# Binder changes at a helical face of a DUF998 protein

The site on this DUF998 domain-containing protein from Geodermatophilaceae poses a problem of fit. Its helices display mostly leucine, valine, alanine and small hydroxyl-bearing side chains, with arginines and tryptophans around the margins. A binder has to cover a broad, largely nonpolar surface while accommodating those charged and aromatic edges.

Target sequence: MLAASALFSATAAYGAVVGVREDVPGEPLGWRPPGKVSTHEIVGLGSGTMAPWPMPVAAVIAALASRPDSTVPAQVCLGIGSACLVGTVVEPVTWGRRSTSRATTLTTALHLLSGAALVLTARRAVLTSRRLP

Starting design, an 86-residue minibinder: MDEEDEELLREFGEELARALEEGGDDPGAALPEVVISFIVKLADRDPELREAFKAILRAYREKAGEGPPDEQTRRPLDEILEVLSR

Predicted starting complex, target first:
């Protein structure tokens, strides 16, 4: 769970650079917030190539707070991973609706991979904590 | 992670890599199919994940109702939600 959260954080950091460099604003469902991409990333809205930074921060904190007798940290990571997978699907850049480069596509794939890792590791932690029926 | 979880992640990573290679300059054509397939696989194996994915998708669909997403974004959203609801 911690390794998956670290990967997600590294992916978000790389995506932050790509988002500013290539001017790729976040447009979930086609809704573009006003202003510069760098401003969006700093305030925590993310961008088309970067998950909002509260997500990787919360994932790392939850992974560090993980305990065998509580499902709450694992459920936080599970929610973050699930939101990452679904949220990437709703971004226009994922569907090729913007000028895309190999860098933007790579960040999308890395977010998908780290989101999948979060979901799978967090799911396992939840099942372990519940002492399977 | 157990052995099954590791295999799922490895397969997903391989499919993502293949989609990147096949897409060339337009990888968006291949990525969504890989993601949808993975989401469906997880939902089929875990009813709690199925409901979590449906809840997130419904939230986005509700937001789309407040403004018009274009057809390319809306159609996959509706299709995924329909598949998960069967």

All structures here are computed, and each reported effect rests on a prediction model's score for the interface rather than on a measurement. Each step alters the running best, initially the starting design, and is compared with it. Changes are always made to the binder.

## 1. D46E

D46E, in the loop before helix 3, gives a predicted loss and is discarded. Aspartate and glutamate both lie against target R123 and form a salt bridge with it. Binder L8 leaves target L120 as new contacts appear elsewhere, but the local chemistry offers no clear explanation.

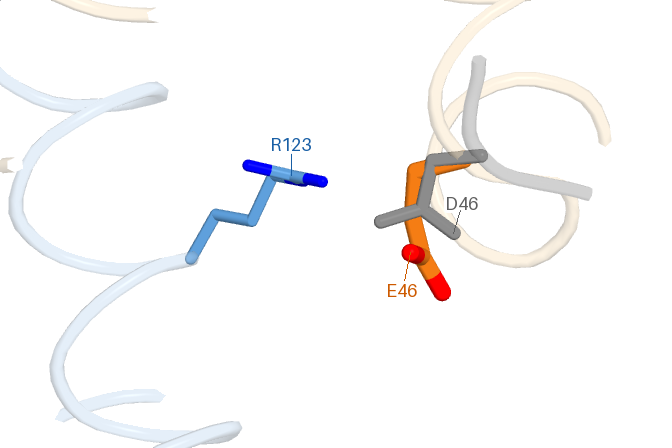
D46E is shown with target R123; in the close-ups the old side chain is gray, the new one orange and target residues blue. Each close-up shows one of several predicted models, with close polar atoms joined by dashes; the text follows the consensus of the predictions, so the two can differ.

## 2. P69A and T73V

Combining P69A, in a loop, with T73V, in helix 4, leaves the score about level, and neither is kept. Alanine gives up proline's faint contact with target L29. Valine still meets L29 but loses threonine's contact with target V90 and, lacking a hydroxyl, its hydrogen bond to target R97. Binder L77 picks up V90, which may compensate.

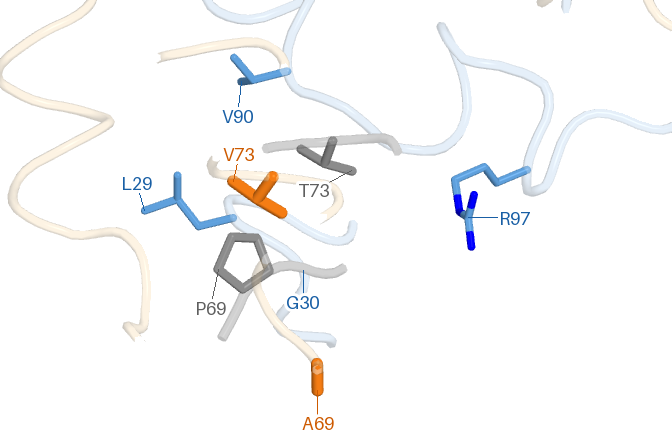
T73V and P69A are shown with target L29, G30, V90 and R97.

## 3. D2E and L49I

The design carrying D2E, near the N-terminus, and L49I, in helix 3, is inferior by the score and is dropped. Glutamate touches target R124 without aspartate's salt bridge. Isoleucine, which branches nearer the backbone, keeps target V119 but trades L78 for R123. Binder D5 also loses its salt bridge to R123. Either change could be responsible.

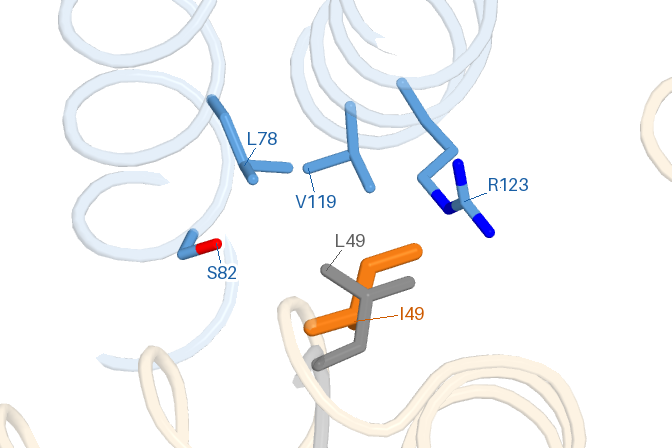
L49I is shown with target L78, S82, V119 and R123.

## 4. F53W

F53W in helix 3 makes no appreciable difference, so phenylalanine stays. The original ring rests on target S82, whereas tryptophan, with its ring NH, hydrogen-bonds to it. Binder L49 and I56 lose contacts while other residues gain target L120, and these shifts may offset one another.

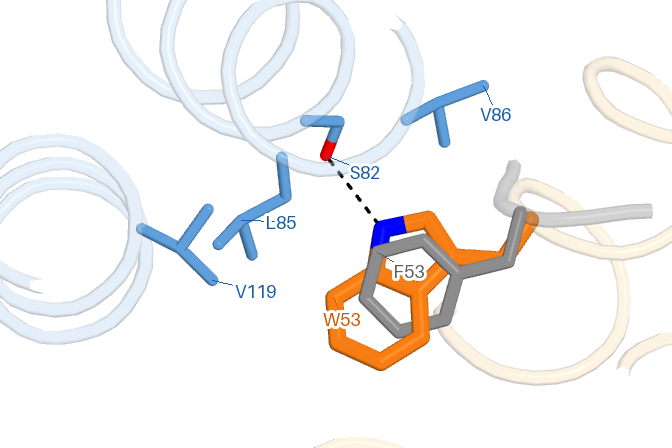
F53W is shown with target S82, L85, V86 and V119.

## 5. Q72N

Q72N in helix 4 is neutral by the score and is not retained. Both amides lie against target R97, suggesting that this contact tolerates a side chain one carbon shorter.

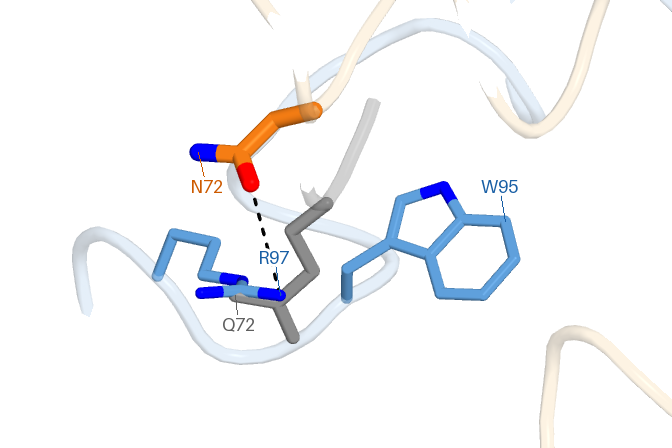
Q72N is shown with target W95 and R97.

## 6. V35L

V35L in helix 2 brings a predicted gain and becomes the running best. Valine touches target V89 and L112; leucine keeps both and also reaches L85 and T88. Its extra length probably fills the largely nonpolar space between the two target helices more completely. Binder I39 and F53 also gain contact with target V86, while binder Y60 loses it.

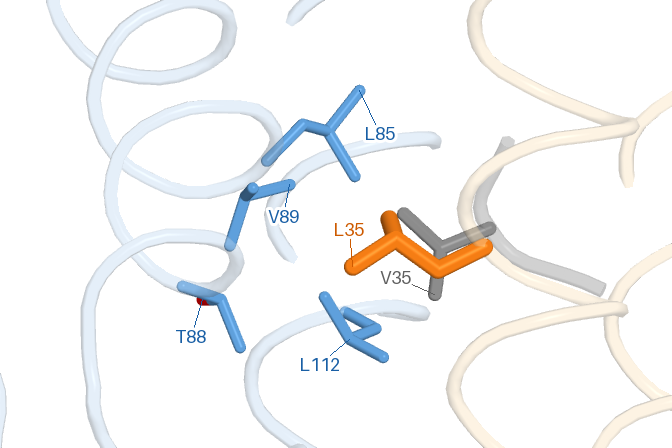
V35L is shown with target L85, T88, V89 and L112.

## 7. P32G and I56R

With P32G in helix 2 and I56R in helix 3, the design is superior by the score, and both are carried forward. Glycine only grazes target T94 and W95, where proline lay against them. Nearby, binder A29 now forms a backbone-to-backbone hydrogen bond with T94 and contacts W95, perhaps because removing the ring lets the chain settle differently.

Arginine keeps isoleucine's contacts with target S82, A83 and V86 and extends to G79, hydrogen-bonding to its backbone. The comparison cannot divide the credit between the two changes.

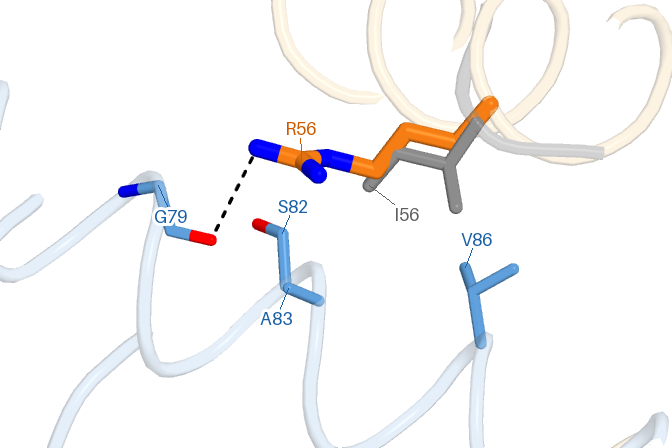
I56R is shown with target G79, S82, A83 and V86.

## 8. L31W

A large predicted loss follows L31W in helix 2, and leucine remains. Tryptophan adds target T105 and L112 to leucine's contacts with T108 and A109. However, binder P27 leaves T105, and binder A29 loses its hold on target T94 and W95. The rigid double ring may be too bulky to fit without displacing its neighbours.

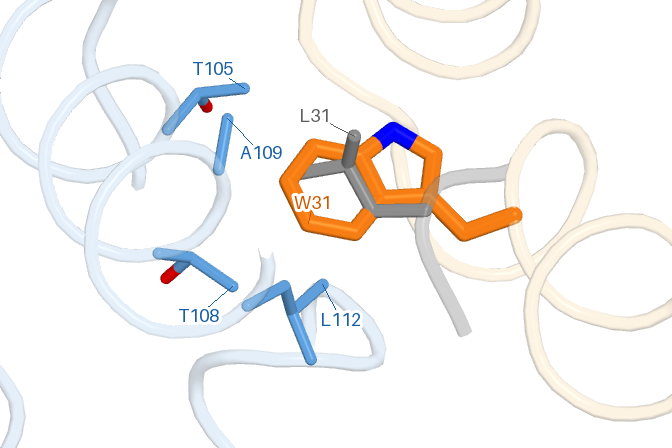
L31W is shown with target T105, T108, A109 and L112.

## 9. D5F and L77V

Together, D5F in helix 1 and L77V in helix 4 are markedly inferior by the score and are discarded. Phenylalanine touches target L120, R123 and R124 but cannot replace aspartate's salt bridges to the two arginines, although binder E6 acquires one with R124. Position 77 only brushes the target with either side chain. The lost charge is a plausible cause, but it is not tested alone.

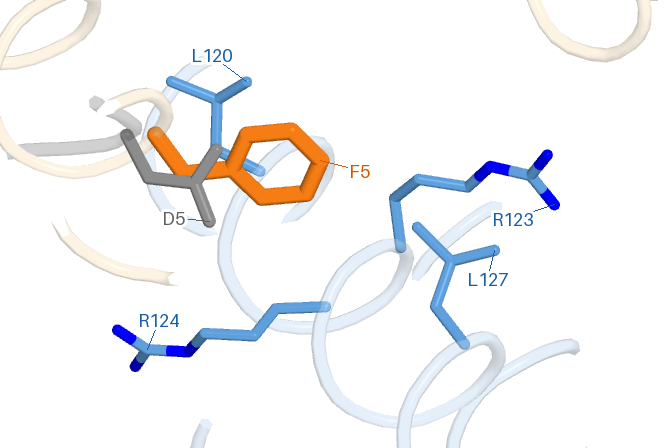
D5F is shown with target L120, R123, R124 and L127.

## 10. L31M

L31M in helix 2 produces neither a predicted gain nor a loss, and is not adopted. Methionine reaches target T105, T108, A109 and L112, just as tryptophan does, and binder A29 again loses its hydrogen bond to target T94. That bond alone therefore seems unable to explain step 8. A flexible chain probably fits where a broad ring does not.

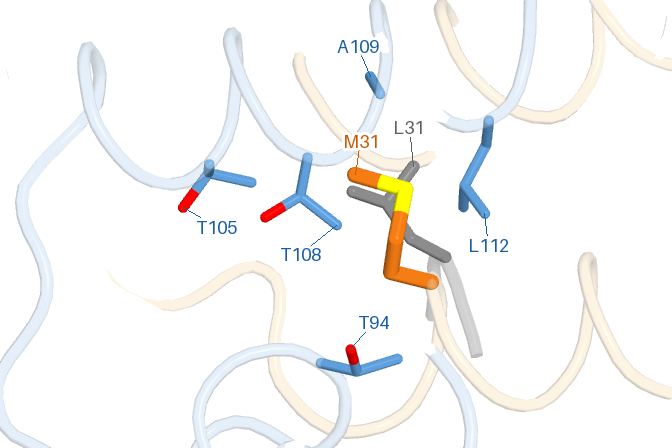
L31M is shown with target T94, T105, T108, A109 and L112.

## 11. F53M

Substituting F53M in helix 3 causes a large predicted loss, so the running best stands. Phenylalanine now covers target S82 and V86, while methionine holds only V86. Farther away, binder A29 parts from target T94 and W95. Since tryptophan is tolerated in step 4, this position appears to favor a broad aromatic face.

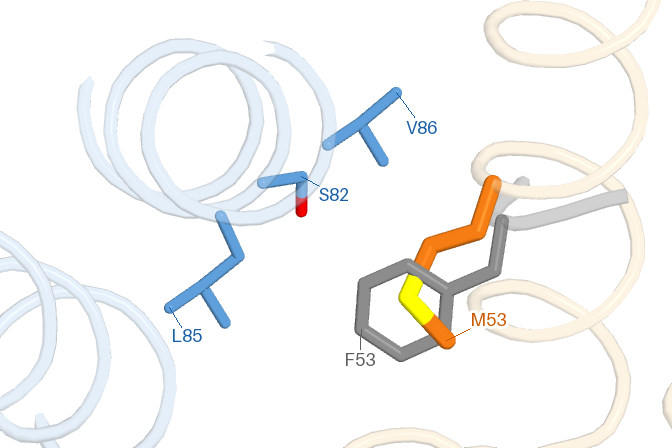
F53M is shown with target S82, L85 and V86.

## 12. P76V

P76V in helix 4 is superior by the score and joins the running best. Both side chains rest on target W95, and binder I80 regains a contact with target V89 lost in step 7. Valine restores the backbone NH that proline lacks, which may help the helix sit well; the direct contact does not explain the gain.

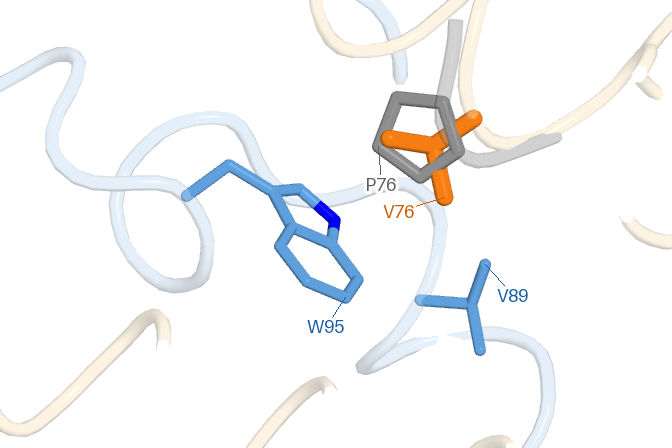
P76V is shown with target V89 and W95.

## 13. D70Q

For D70Q, in the loop before helix 4, the result is a predicted loss, and aspartate is retained. Aspartate forms a salt bridge with target R97, touches P92 and shares a backbone hydrogen bond with target L29. Glutamine keeps only a hydrogen bond to the L29 backbone. Binder Q72 gains a hydrogen bond to R97, apparently a poor substitute for the charge pair.

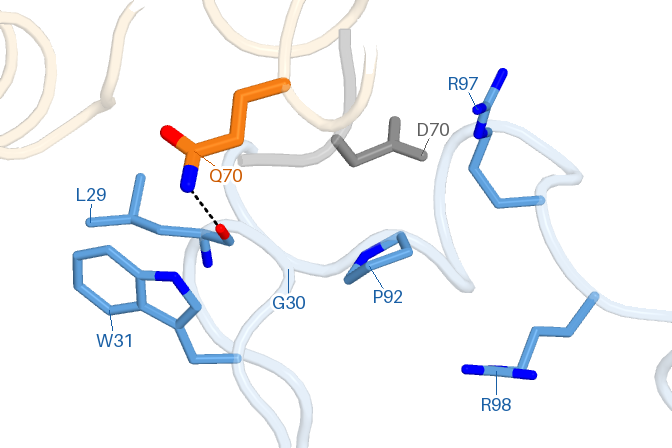
D70Q is shown with target L29, G30, W31, P92, R97 and R98.

## 14. G32P and L35A

G32P and L35A, both in helix 2, yield a design that is inferior by the score and is set aside. Proline returns to target T94 and W95, and binder A29 loses its bond to T94. Alanine keeps only target L112 of leucine's partners, leaving L85, T88 and V89. An underfilled space would agree with step 6, though proline may also contribute.

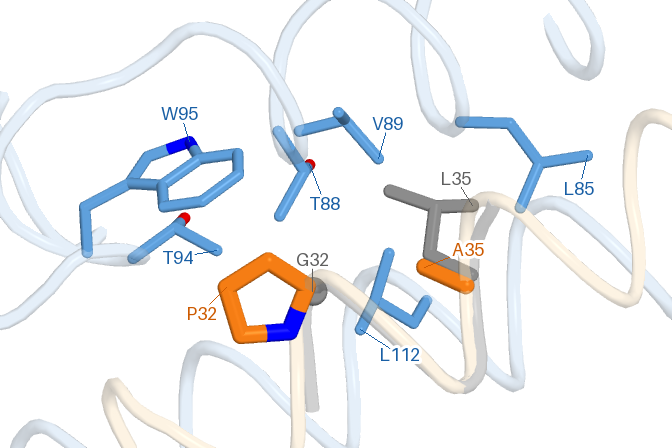
L35A and G32P are shown with target L85, T88, V89, T94, W95 and L112.

## 15. F12D

F12D in helix 1 registers a large predicted loss and is not kept. Phenylalanine covers target L112 and A116, whereas aspartate makes no lasting contact. The change probably costs twice, removing nonpolar packing and placing a charge beside a surface that offers it no partner.

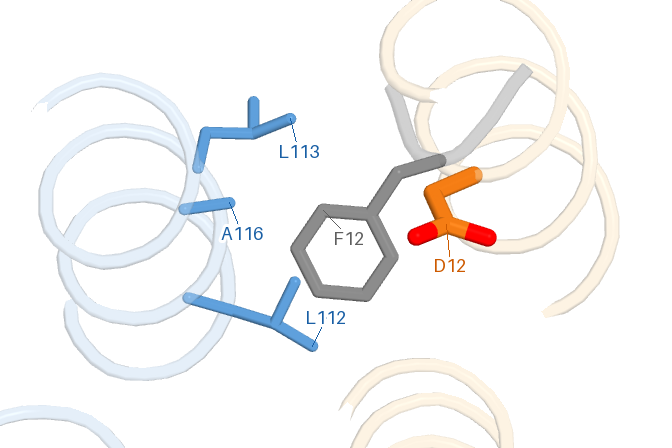
F12D is shown with target L112, L113 and A116.

## 16. L9D

By the score, L9D in helix 1 is inferior, and the running best is unchanged. Leucine spans target L113, A116, A117 and L120; aspartate retains only L120. The binder shifts on the target, and binder M1 and D2 lose their contacts with target T121 and R124. Leucine likely helps seat this end of the helix.

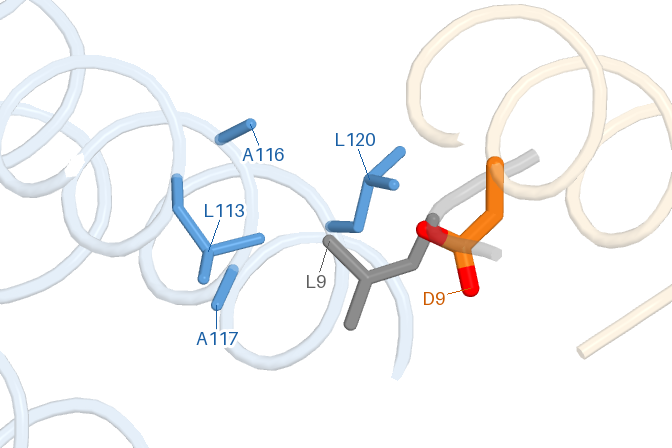
L9D is shown with target L113, A116, A117 and L120.

## 17. R56L

The score is essentially unmoved by R56L in helix 3, and arginine stays. Leucine preserves the contacts with target S82, A83 and V86 but gives up G79 and the hydrogen bond. Arginine's polar tip thus appears dispensable. This hints that P32G matters more in step 7, without isolating it.

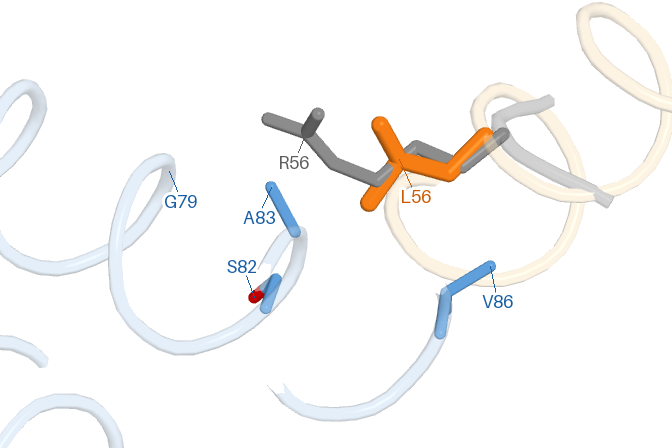
R56L is shown with target G79, S82, A83 and V86.

## 18. D26Y

D26Y, in the loop before helix 2, ties with the running best and is not carried forward. Aspartate only skims target W95 and G96, while tyrosine settles on G96. This peripheral contact seems to add little.

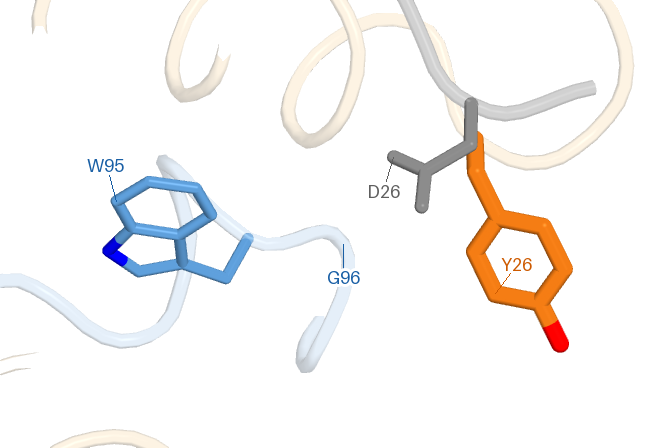
D26Y is shown with target W95 and G96.

## 19. G32W

G32W in helix 2 leads to a predicted loss, so glycine is kept. Where glycine hardly meets the target, tryptophan lies against target V89, T94 and W95 and hydrogen-bonds to the V89 backbone. Yet binder A29 loses its bond to T94, and binder I36 moves from W95 to V89. As with proline, a side chain here may hinder the fit of its neighbours.

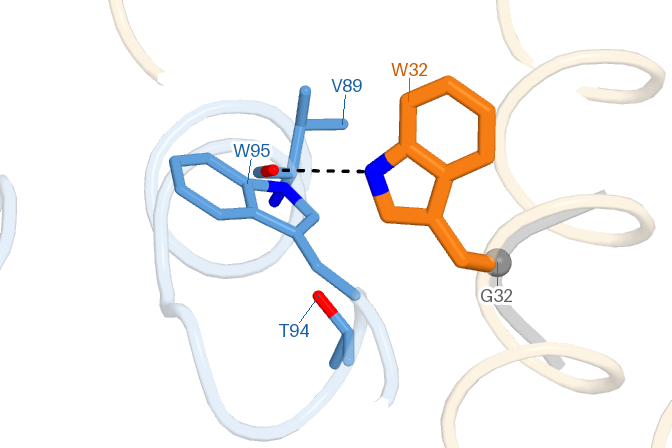
G32W is shown with target V89, T94 and W95.

## The resulting design

The best design overall carries P32G, V35L, I56R and P76V. It is far superior to the start by the score, and its interface is predicted with confidence.

Final sequence: MDEEDEELLREFGEELARALEEGGDDPGAALGEVLISFIVKLADRDPELREAFKARLRAYREKAGEGPPDEQTRRVLDEILEVLSR

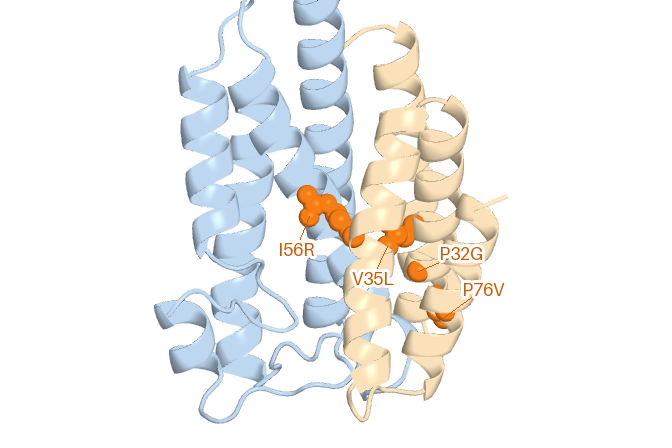
The final complex is shown with the target pale blue, the binder pale orange and side chains that differ from the start as orange spheres.

## What the predictions favor

The predictions favor a nonpolar center with side chains matched to the available space. Binder L9 and F12 cover the target helix from L112 to L120, and binder L35 bridges from L112 to target L85, T88 and V89. Position 53 prefers an aromatic ring beside target S82, while position 56 accepts arginine or leucine over S82, A83 and V86.

Near the target's T94 and W95, glycine is favored at binder position 32 and valine over proline at 76. Binder position 31, facing target T108 and A109, accepts leucine or methionine.

At the margins, the predictions favor aspartates opposite arginines: binder D46 with target R123, and binder D70 with target R97. Binder D2 and D5, near target R124, fit this pattern, although they are altered only in paired changes.

The changes to avoid are aspartate at binder positions 9 and 12, tryptophan at 31 and 32, methionine at 53, glutamate at 46 and glutamine at 70. Extra contacts are not enough for a predicted gain, and they appear to help only when neighbouring residues can keep their fit.